# Changing a helical minibinder against ribose-5-phosphate isomerase

Target, a flowering-plant ribose-5-phosphate isomerase: MASVASSSSFSTRHLLRSPTPRLGRRRCRPNFLRMVTRSCLDDSSALLQAAEYTVDTYVKSGMVVGLGSGHASGMAIQHLGRQLRTGNLKDIVGIPMSVASASEAAKAGIPLDTYQESSKIDFAFDDADVIEEGTLVAIIGRRKLQSGESIIQEKSIINASNKLVFIIEENQYKGGLEGSIPVLIQSLNWMATAEEIDDMFLGDAEVWRRPSMGQAGPLGGEFPVVTREGHNILDVIFTSPIENLAEVAKSLGKVDGVVDHGVVSKIPCTVVIASQNGLNILDKLTADIVG

Starting binder, 88 residues: MSDKERNQLVFLKFLLDDIQDFANFMAQYAEQLSELIEELEDAKDKEEPEEIEFRIEDLIEQFIQNIKVNAEFFEEILRAYIEHRRRR

A model of the two together, with the target as the first chain:
């Protein structure tokens, strides 16, 4: 399992990259035990299978579908477009979470509409950076925002959706979370906001204003990120395990100057986890779908 | 209207929304800068001028970054629109 190690901003040498492989156990009994006859294509990836499963299981003709941004969401968009072209699905309208999603969906032949506050969205799928084990609370926005991505727009569409599915890889499903929570803040008085957050998590987290150049972290460039909505991003970097991500998010929401954050916790959701041996589907069958 | 025409309008609506958001944020930055200039004029009473000057510099830096981000977003929308129009 070679890894797709990112080309990091180099001066850090922590073991921030997770171990990847080993190859692991390449012992491949799993090939026969997967029994995934339709998905067992020579070139299929587990993530592709998760994206296809998500569309095949949750999208029905006539739906308004929220279209996420990211690698897994792009695969789902392509598969949704194929289902429309073959006639297996019809009367779908996509609500894209980003211009990138809109472009992919348009190429795939999905009819689109823009999000409006009155929109009724039957179902949405999206990528996440990490999903907290047990709670299925997600973190989004850790990676550098691609052109046109907006945590606010993403969360608005998610919150307007009746049903959400996150499509992730196994290494994104974790207990004992550490690392950053992105927090959107008003740019005026950003220092006071950062100091309040730092005091709130004294000893457990470090607070950095995200730089526009280079990687997130203390070595950022001389200019801060300013989102298209005019906000700064603080990366609240936990060095102790987070016991309850939803409580951290609740605390952040109480700070004057915080506009929103990268924690998605309020929406009942299903998580489709891709692994080398198949798919693991969490909480659809055990959670109260909300009501 | 065809699905292609529908999607062309979606890209134009993204462009319109971005233009409107950009105008609103430009007005907000101007208002914030006006407030800081007034504070600087009155600074002798409460805050040292250097602190207010730093806040002004930071605001202008953020203004410049917002312009860059929106220019990139504007260009991305236009590129997506043109690409979509060219598809038969």
């Amino acid at each position: 399992m070679a890894s797709v190690a990112s080309s990091s901003s180099f001066s850090t040498r922590h073991l921030l990259r997770s171990p990847t492989p080993r190859l692991g156990r390449r012992r491949c009994r799993p090939n026969f035990l997967r029994m995934v006859t339709r998905s067992c294509l020579d070139d299929s990836s587990a993530l592709l299978q998760a994206a296809e499963y998500t569309v095949d299981t949750y999208v029905k003709s006539g739906m308004v579908v929220g279209l996420g941004s990211g690698h897994a969401s792009g695969m789902a968009i392509q598969h949704l477009g194929r289902q429309l072209r073959t006639g297996n699905l019809k009367d779908i309208v996509g609500i894209p979470m980003s211009v990138a999603s809109a472009s992919e969906a348009a190429k795939a032949g999905i009819p689109l509409d823009t999000y409006q506050e009155s929109s009724k969205i039957d179902f949405a799928f999206d990528d996440a950076d990490v999903i907290e084990e047990g709670t299925l609370v997600a973190i989004i926005g850790r990676r550098k925002l691609q052109s046109g991505e907006s945590i606010i727009q993403e969360k608005s569409i998610i919150n307007a959706s009746n049903k959400l599915v996150f499509i992730i890889e196994e290494n994104q499903y974790k207990g004992g979370l550490e690392g950053s929570i992105p927090v959107l803040i008003q740019s005026l008085n950003w220092m006071a906001t950062a100091e309040e957050i730092d005091d709130m998590f004294l000893g457990d987290a470090e607070v950095w204003r995200r730089p526009s150049m280079g990687q997130a972290g203390p070595l950022g460039g001389e200019f801060p990120v300013v989102t298209r909505e005019g906000h700064n991003i603080l990366d609240v970097i936990f060095t102790s395990p987070i016991e309850n991500l939803a409580e951290v998010a609740k605390s952040l929401g109480k700070v004057d100057g915080v506009v929103d954050h990268g924690v998605v916790s309020k929406i009942p959701c299903t998580v489709v986890i891709a692994s080398q041996n198949g798919l693991n589907i969490l909480d659809k069958l055990t959670a109260d779908i909300v009501g | 209207m065809s699905d292609k025409e529908r999607n062309q309008l979606v890209f134009l609506k993204f462009l319109l929304d971005d233009i409107q958001d950009f105008a609103n944020f430009m007005a907000q930055y101007a208002e914030q800068l006006s407030e800081l200039i007034e504070e600087l004029e009155d600074a002798k009473d409460k805050e040292e001028p250097e602190e207010i000057e730093f806040r002004i510099e930071d605001l202008i830096e953020q203004f410049i970054q917002n312009i860059k981000v929106n220019a990139e977003f504007f260009e991305e929308i236009l590129r997506a629109y043109i690409e979509h129009r060219r598809r038969r």

The binder lays two helices across the target. Helix 1 begins against the target's I110–T114 loop and the helix bearing A102 and A106. Helix 2 runs from the target's W190 and R209, along the F223–R228 loop, to V99 and K107. All structures and binding outcomes here are in silico predictions, with nothing measured.

## F25N and Q28M

With F25N and Q28M, the design is expected to be a stronger binder than the start. F25 rested against the target's R228 and E229, whereas N25 hydrogen-bonds to the R228 backbone. A small amide plausibly suits this polar loop better than a ring. M28 only grazes the target's S187 and G230, where Q28 had no lasting contact. Either change may contribute, and both are kept.

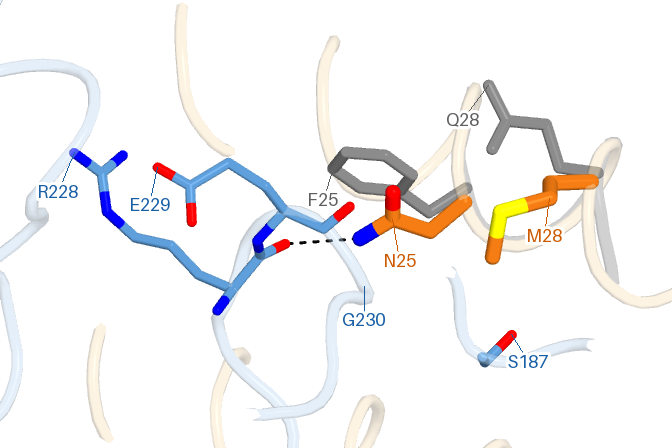
F25N and Q28M near the target's S187 and R228–G230, with old side chains gray, new ones orange and target residues blue. Throughout, dashed lines are the polar contacts of just the one model drawn; the text follows the consensus of the predictions, so the two can differ.

## R6D and E83I

R6D and E83I give what is expected to be a weaker binder than the best design so far. R6 lay against the target's P111 and hydrogen-bonded to the L112 backbone, but the short, acidic D6 holds neither. I83 cannot form E83's salt bridge to the target's K107. Either loss could matter, and both changes are dropped.

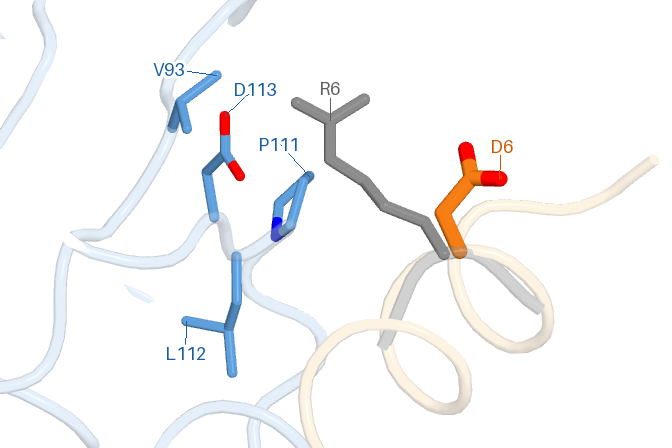
R6D beside the target's V93, P111, L112 and D113.

## F11V and M28H

A much weaker binder is expected from F11V with M28H, so neither stays. F11 spanned the target's A102, S103 and A106, while V11 reaches only A102. Such small residues probably leave room that a large side chain must fill. The binder's D3 and R6 also slip off the target's P111, and H28 loses methionine's faint contacts.

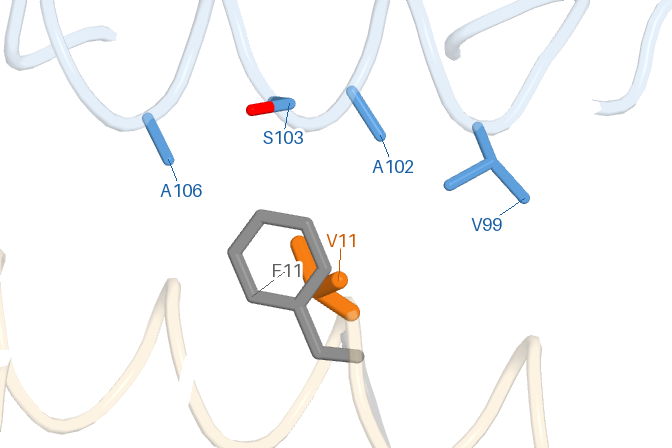
F11V facing the target's V99, A102, S103 and A106.

## K13R and F73W

K13R and F73W leave predicted binding about level and are not adopted. R13 keeps lysine's contact with the target's T114 and adds a salt bridge to D113. The larger W73 stays on the target's R228 but trades V99 and G148 for S147 and T227. The binder's N66 loses its hydrogen bond to the target's T227, so gains and losses may cancel.

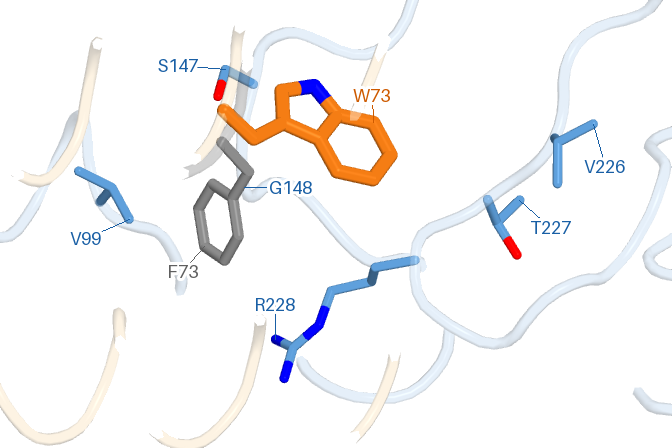
F73W among the target's V99, S147, G148 and V226–R228.

## D58K, Q62Y and E76T

The design carrying D58K, Q62Y and E76T is expected to be a far weaker binder and is discarded. D58 hydrogen-bonded to the target's W190 and paired with R209. K58 does neither, and its positive charge probably sits poorly near that arginine. Y62 reaches the target's R209 and F223 but gives up glutamine's contacts with S187, V226 and N232. T76 loses touch with the target's V99.

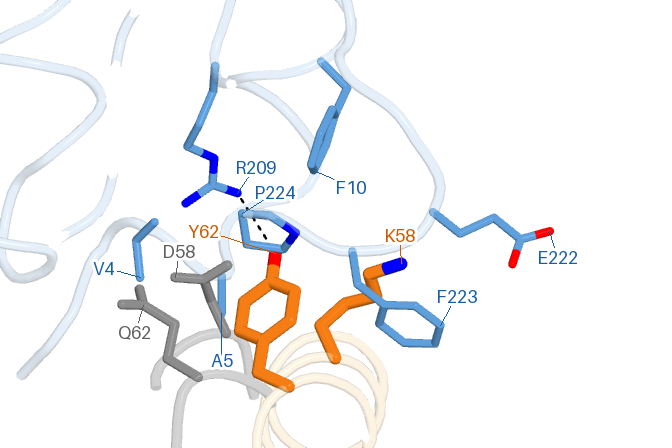
Q62Y and D58K near the target's R209 and E222–P224.

## F14M and N70H

Together, F14M and N70H are expected to make a stronger binder, and both carry forward. The flexible M14 keeps phenylalanine's hydrophobic contacts with the target's V99 and A102 while releasing P96. H70 lies against the target's R228, as N70 did, and adds a hydrogen bond to its backbone. That bond may help, as may a new salt bridge from the binder's R6 to the target's D113.

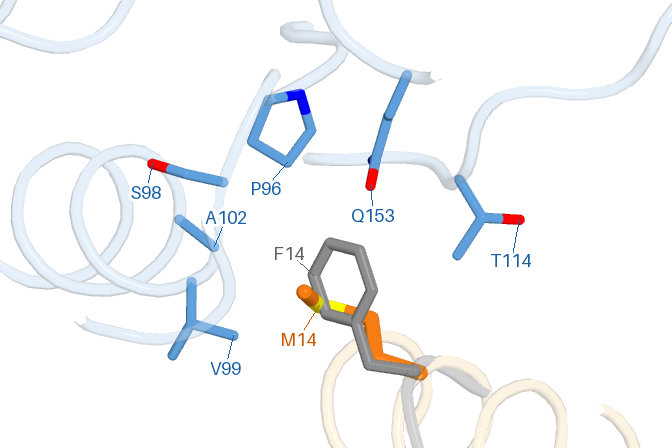
F14M beside the target's P96, V99, A102 and T114.

## M28Y and H70Y

Introducing M28Y and H70Y is expected to weaken binding, and both are set aside. Y70 reproduces histidine's contacts with the target's R228, and Y28 merely brushes L188 instead of S187 and G230, which explains little. The bulkier rings may shift the binder, since its R55 and N66 lose hydrogen bonds to the target's N189 and T227.

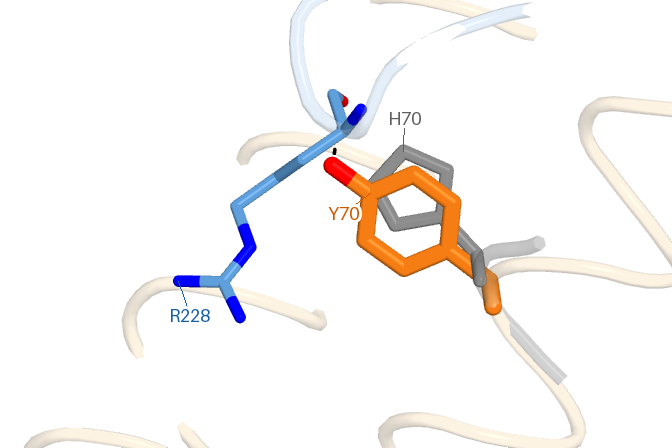
H70Y next to the target's R228.

## R6F and F11Q

R6F with F11Q is expected to be a much weaker binder than the best design so far, which stands. F6 touches the target's L112 but lacks arginine's backbone hydrogen bond, D113 salt bridge and P111 contact. The polar Q11 leaves the target's A102, S103 and A106 altogether. Like valine, it seems unable to cover this patch, though the two changes cannot be separated.

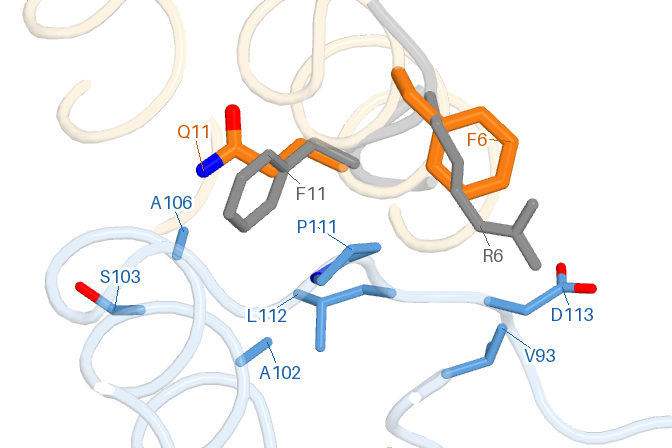
R6F and F11Q facing the target's A102, S103, A106 and P111–D113.

## L59I and Q62Y

The pairing of L59I and Q62Y is expected to bind more weakly and is not kept. I59 meets the target's L188, where leucine had no steady contact. Y62 stays against the target's S187 and V226, but swaps hydrogen bonds to S187 and N232 for one to R209. The binder's D58 also loses its bond to the target's W190, suggesting that tyrosine disturbs a polar network that glutamine fits.

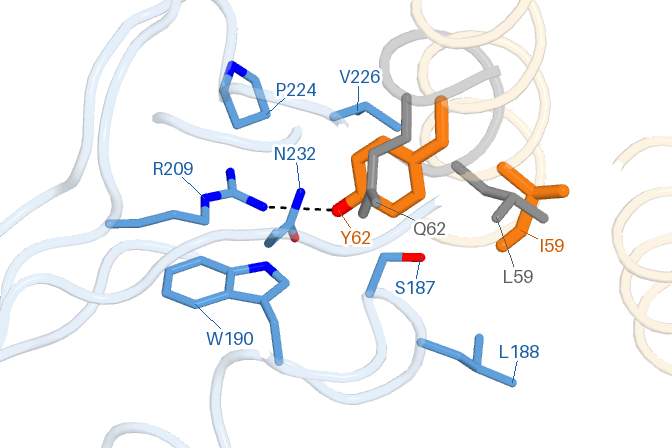
Q62Y and L59I near the target's S187, L188, W190, R209, V226 and N232.

## K13N and F73Y

After K13N and F73Y, the design is expected to bind about as well as before, and neither is retained. N13 gives up only a glancing contact with the target's T114. Y73 sits against the target's V99, G148 and R228 just as phenylalanine does, so the added hydroxyl appears tolerated without finding a partner.

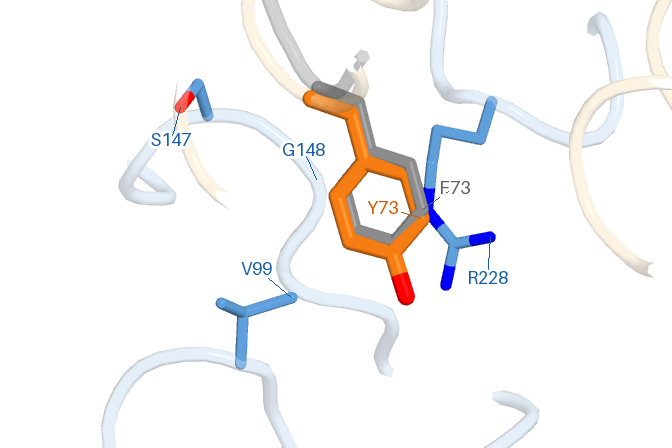
F73Y among the target's V99, S147, G148 and R228.

## F54W, E61K and A80T

F54W, E61K and A80T yield what is expected to be a stronger binder, now the best design so far. K61 keeps glutamate's contact with the target's F223 and adds a hydrogen bond to the E222 backbone, where a positive donor plausibly suits better than an acid. T80 settles onto the target's S103, which alanine scarcely reached. W54 loses phenylalanine's contact with the target's M191. No single change can be credited.

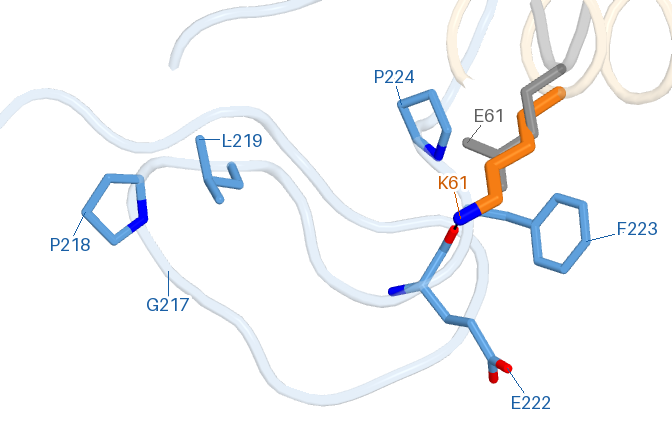
E61K beside the target's E222, F223 and P224.

## A23R and Q32E

With A23R and Q32E, predicted binding is essentially unchanged, so both are left behind. Neither A23 nor R23 holds a contact with the target. E32 stays against the target's L188 but loses glutamine's hydrogen bond to S187. The binder's Q62 gains one to that serine, perhaps compensating.

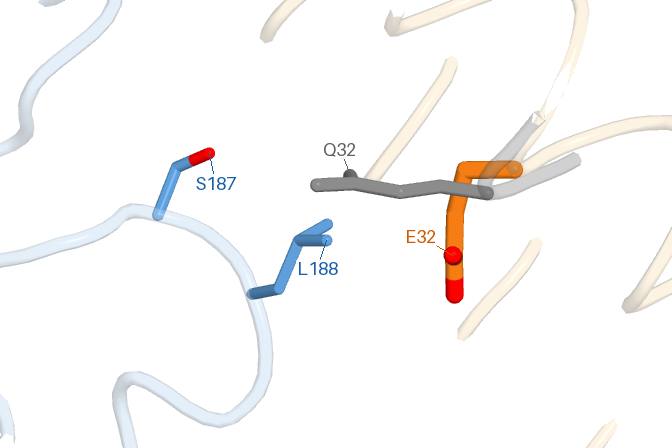
Q32E next to the target's S187 and L188.

## N66D and V69T

A weaker binder is expected when N66D joins V69T, and both are dropped. D66 still touches the target's V226 but loses the hydrogen bond to the T227 backbone, probably because aspartate lacks asparagine's donor group. T69 keeps valine's contact with the target's R228 and bonds to the V226 backbone, apparently without making up the difference.

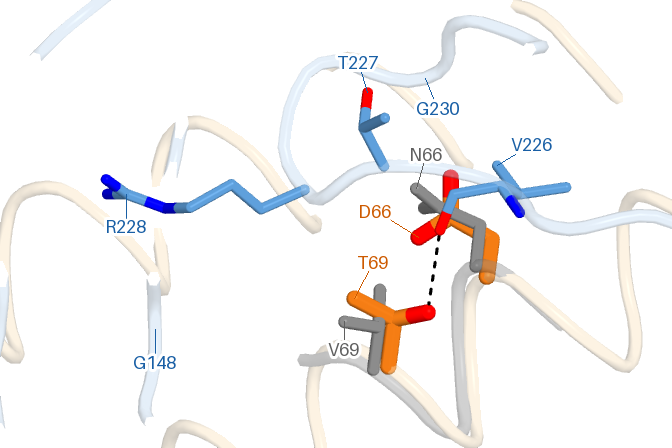
N66D and V69T along the target's V226–R228 and G230.

## D21Q and Q32E

D21Q and Q32E are expected to give a comparable binder and are not carried forward. Q21 touches the target's E229, where aspartate had no steady contact. Here E32 preserves both the hydrogen bond to the target's S187 and the contact with L188. Position 32 seems to accept either an amide or an acid.

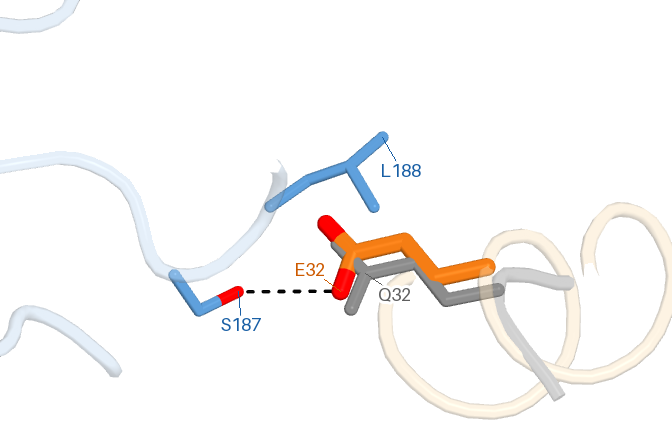
Q32E beside the target's S187 and L188.

## V10Y and Y29F

Predicted binding holds about steady with V10Y and Y29F, so neither is taken up. Y10 extends valine's footprint on the target's L112 and D113 to P96, A102 and T114. However, the binder's F11 and M14 lose the target's L112 and A102 respectively, so the ring may simply displace its neighbours. F29, like tyrosine, only skims the target around V226 and G230.

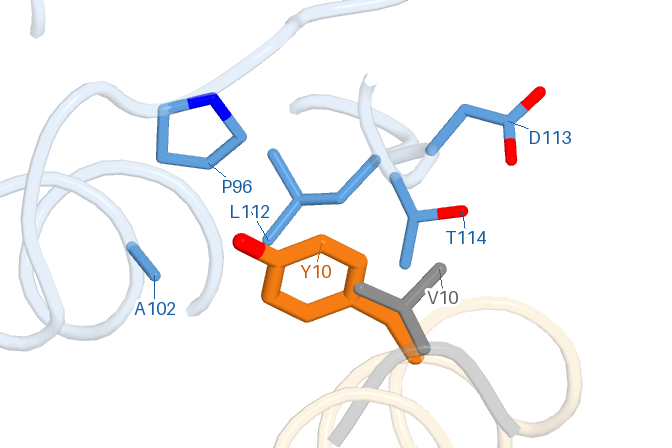
V10Y against the target's P96, A102 and L112–T114.

## R6K and D18H

The design with R6K and D18H is expected to be a weaker binder, and neither change stays. Despite keeping the charge, K6 loses arginine's contacts with the target's V93, P111, L112 and D113, suggesting that the guanidinium group's reach and shape matter. H18 replaces a salt bridge to the target's R228 with a hydrogen bond and packing, which may also cost something.

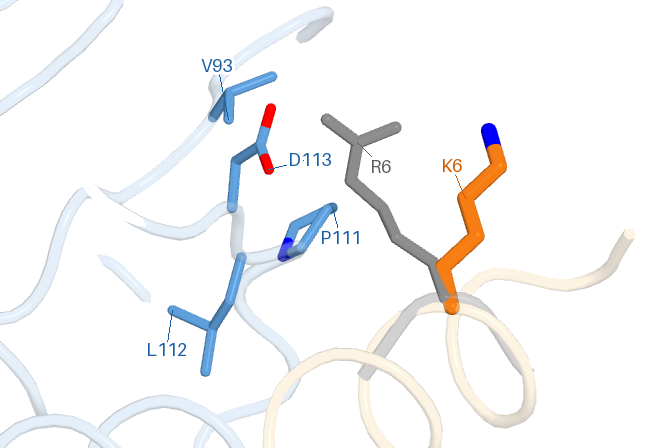
R6K beside the target's V93 and P111–D113.

## The best design and what this target wants

The best design overall carries F14M, F25N, Q28M, F54W, E61K, N70H and A80T. It is expected to be a far stronger binder than the start, and its interface is predicted with confidence.

Final sequence: MSDKERNQLVFLKMLLDDIQDFANNMAMYAEQLSELIEELEDAKDKEEPEEIEWRIEDLIKQFIQNIKVHAEFFEEILRTYIEHRRRR

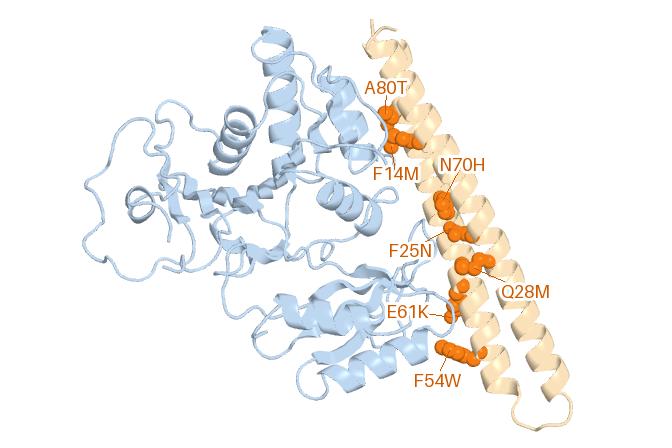
The final complex, with the target pale blue, the binder pale orange and side chains that differ from the start as orange spheres.

Because changes came in groups, each position's role is inferred. Near the start of helix 1, the predictions favor arginine at binder position 6 for the target's P111–D113, phenylalanine at 11 for A102 and A106, and methionine at 14 for V99 and A102.

Along the target's E222–R228 loop, they favor side chains that hydrogen-bond to the backbone: the binder's K61, N66, N25 and H70. The target's R228 is further met by the binder's acidic D18 and an aromatic ring at 73. Toward the target's R209, W190 and N232, the preference is for an acid at binder position 58 and glutamine at 62.

The predictions argue against replacing the binder's R6, even with lysine, making position 11 small or polar, reversing the charge at 58, or placing tyrosine at 62 or aspartate at 66. Binder positions 13, 23 and 32 appear tolerant, and extra bulk at 10 or 73 brings no predicted gain.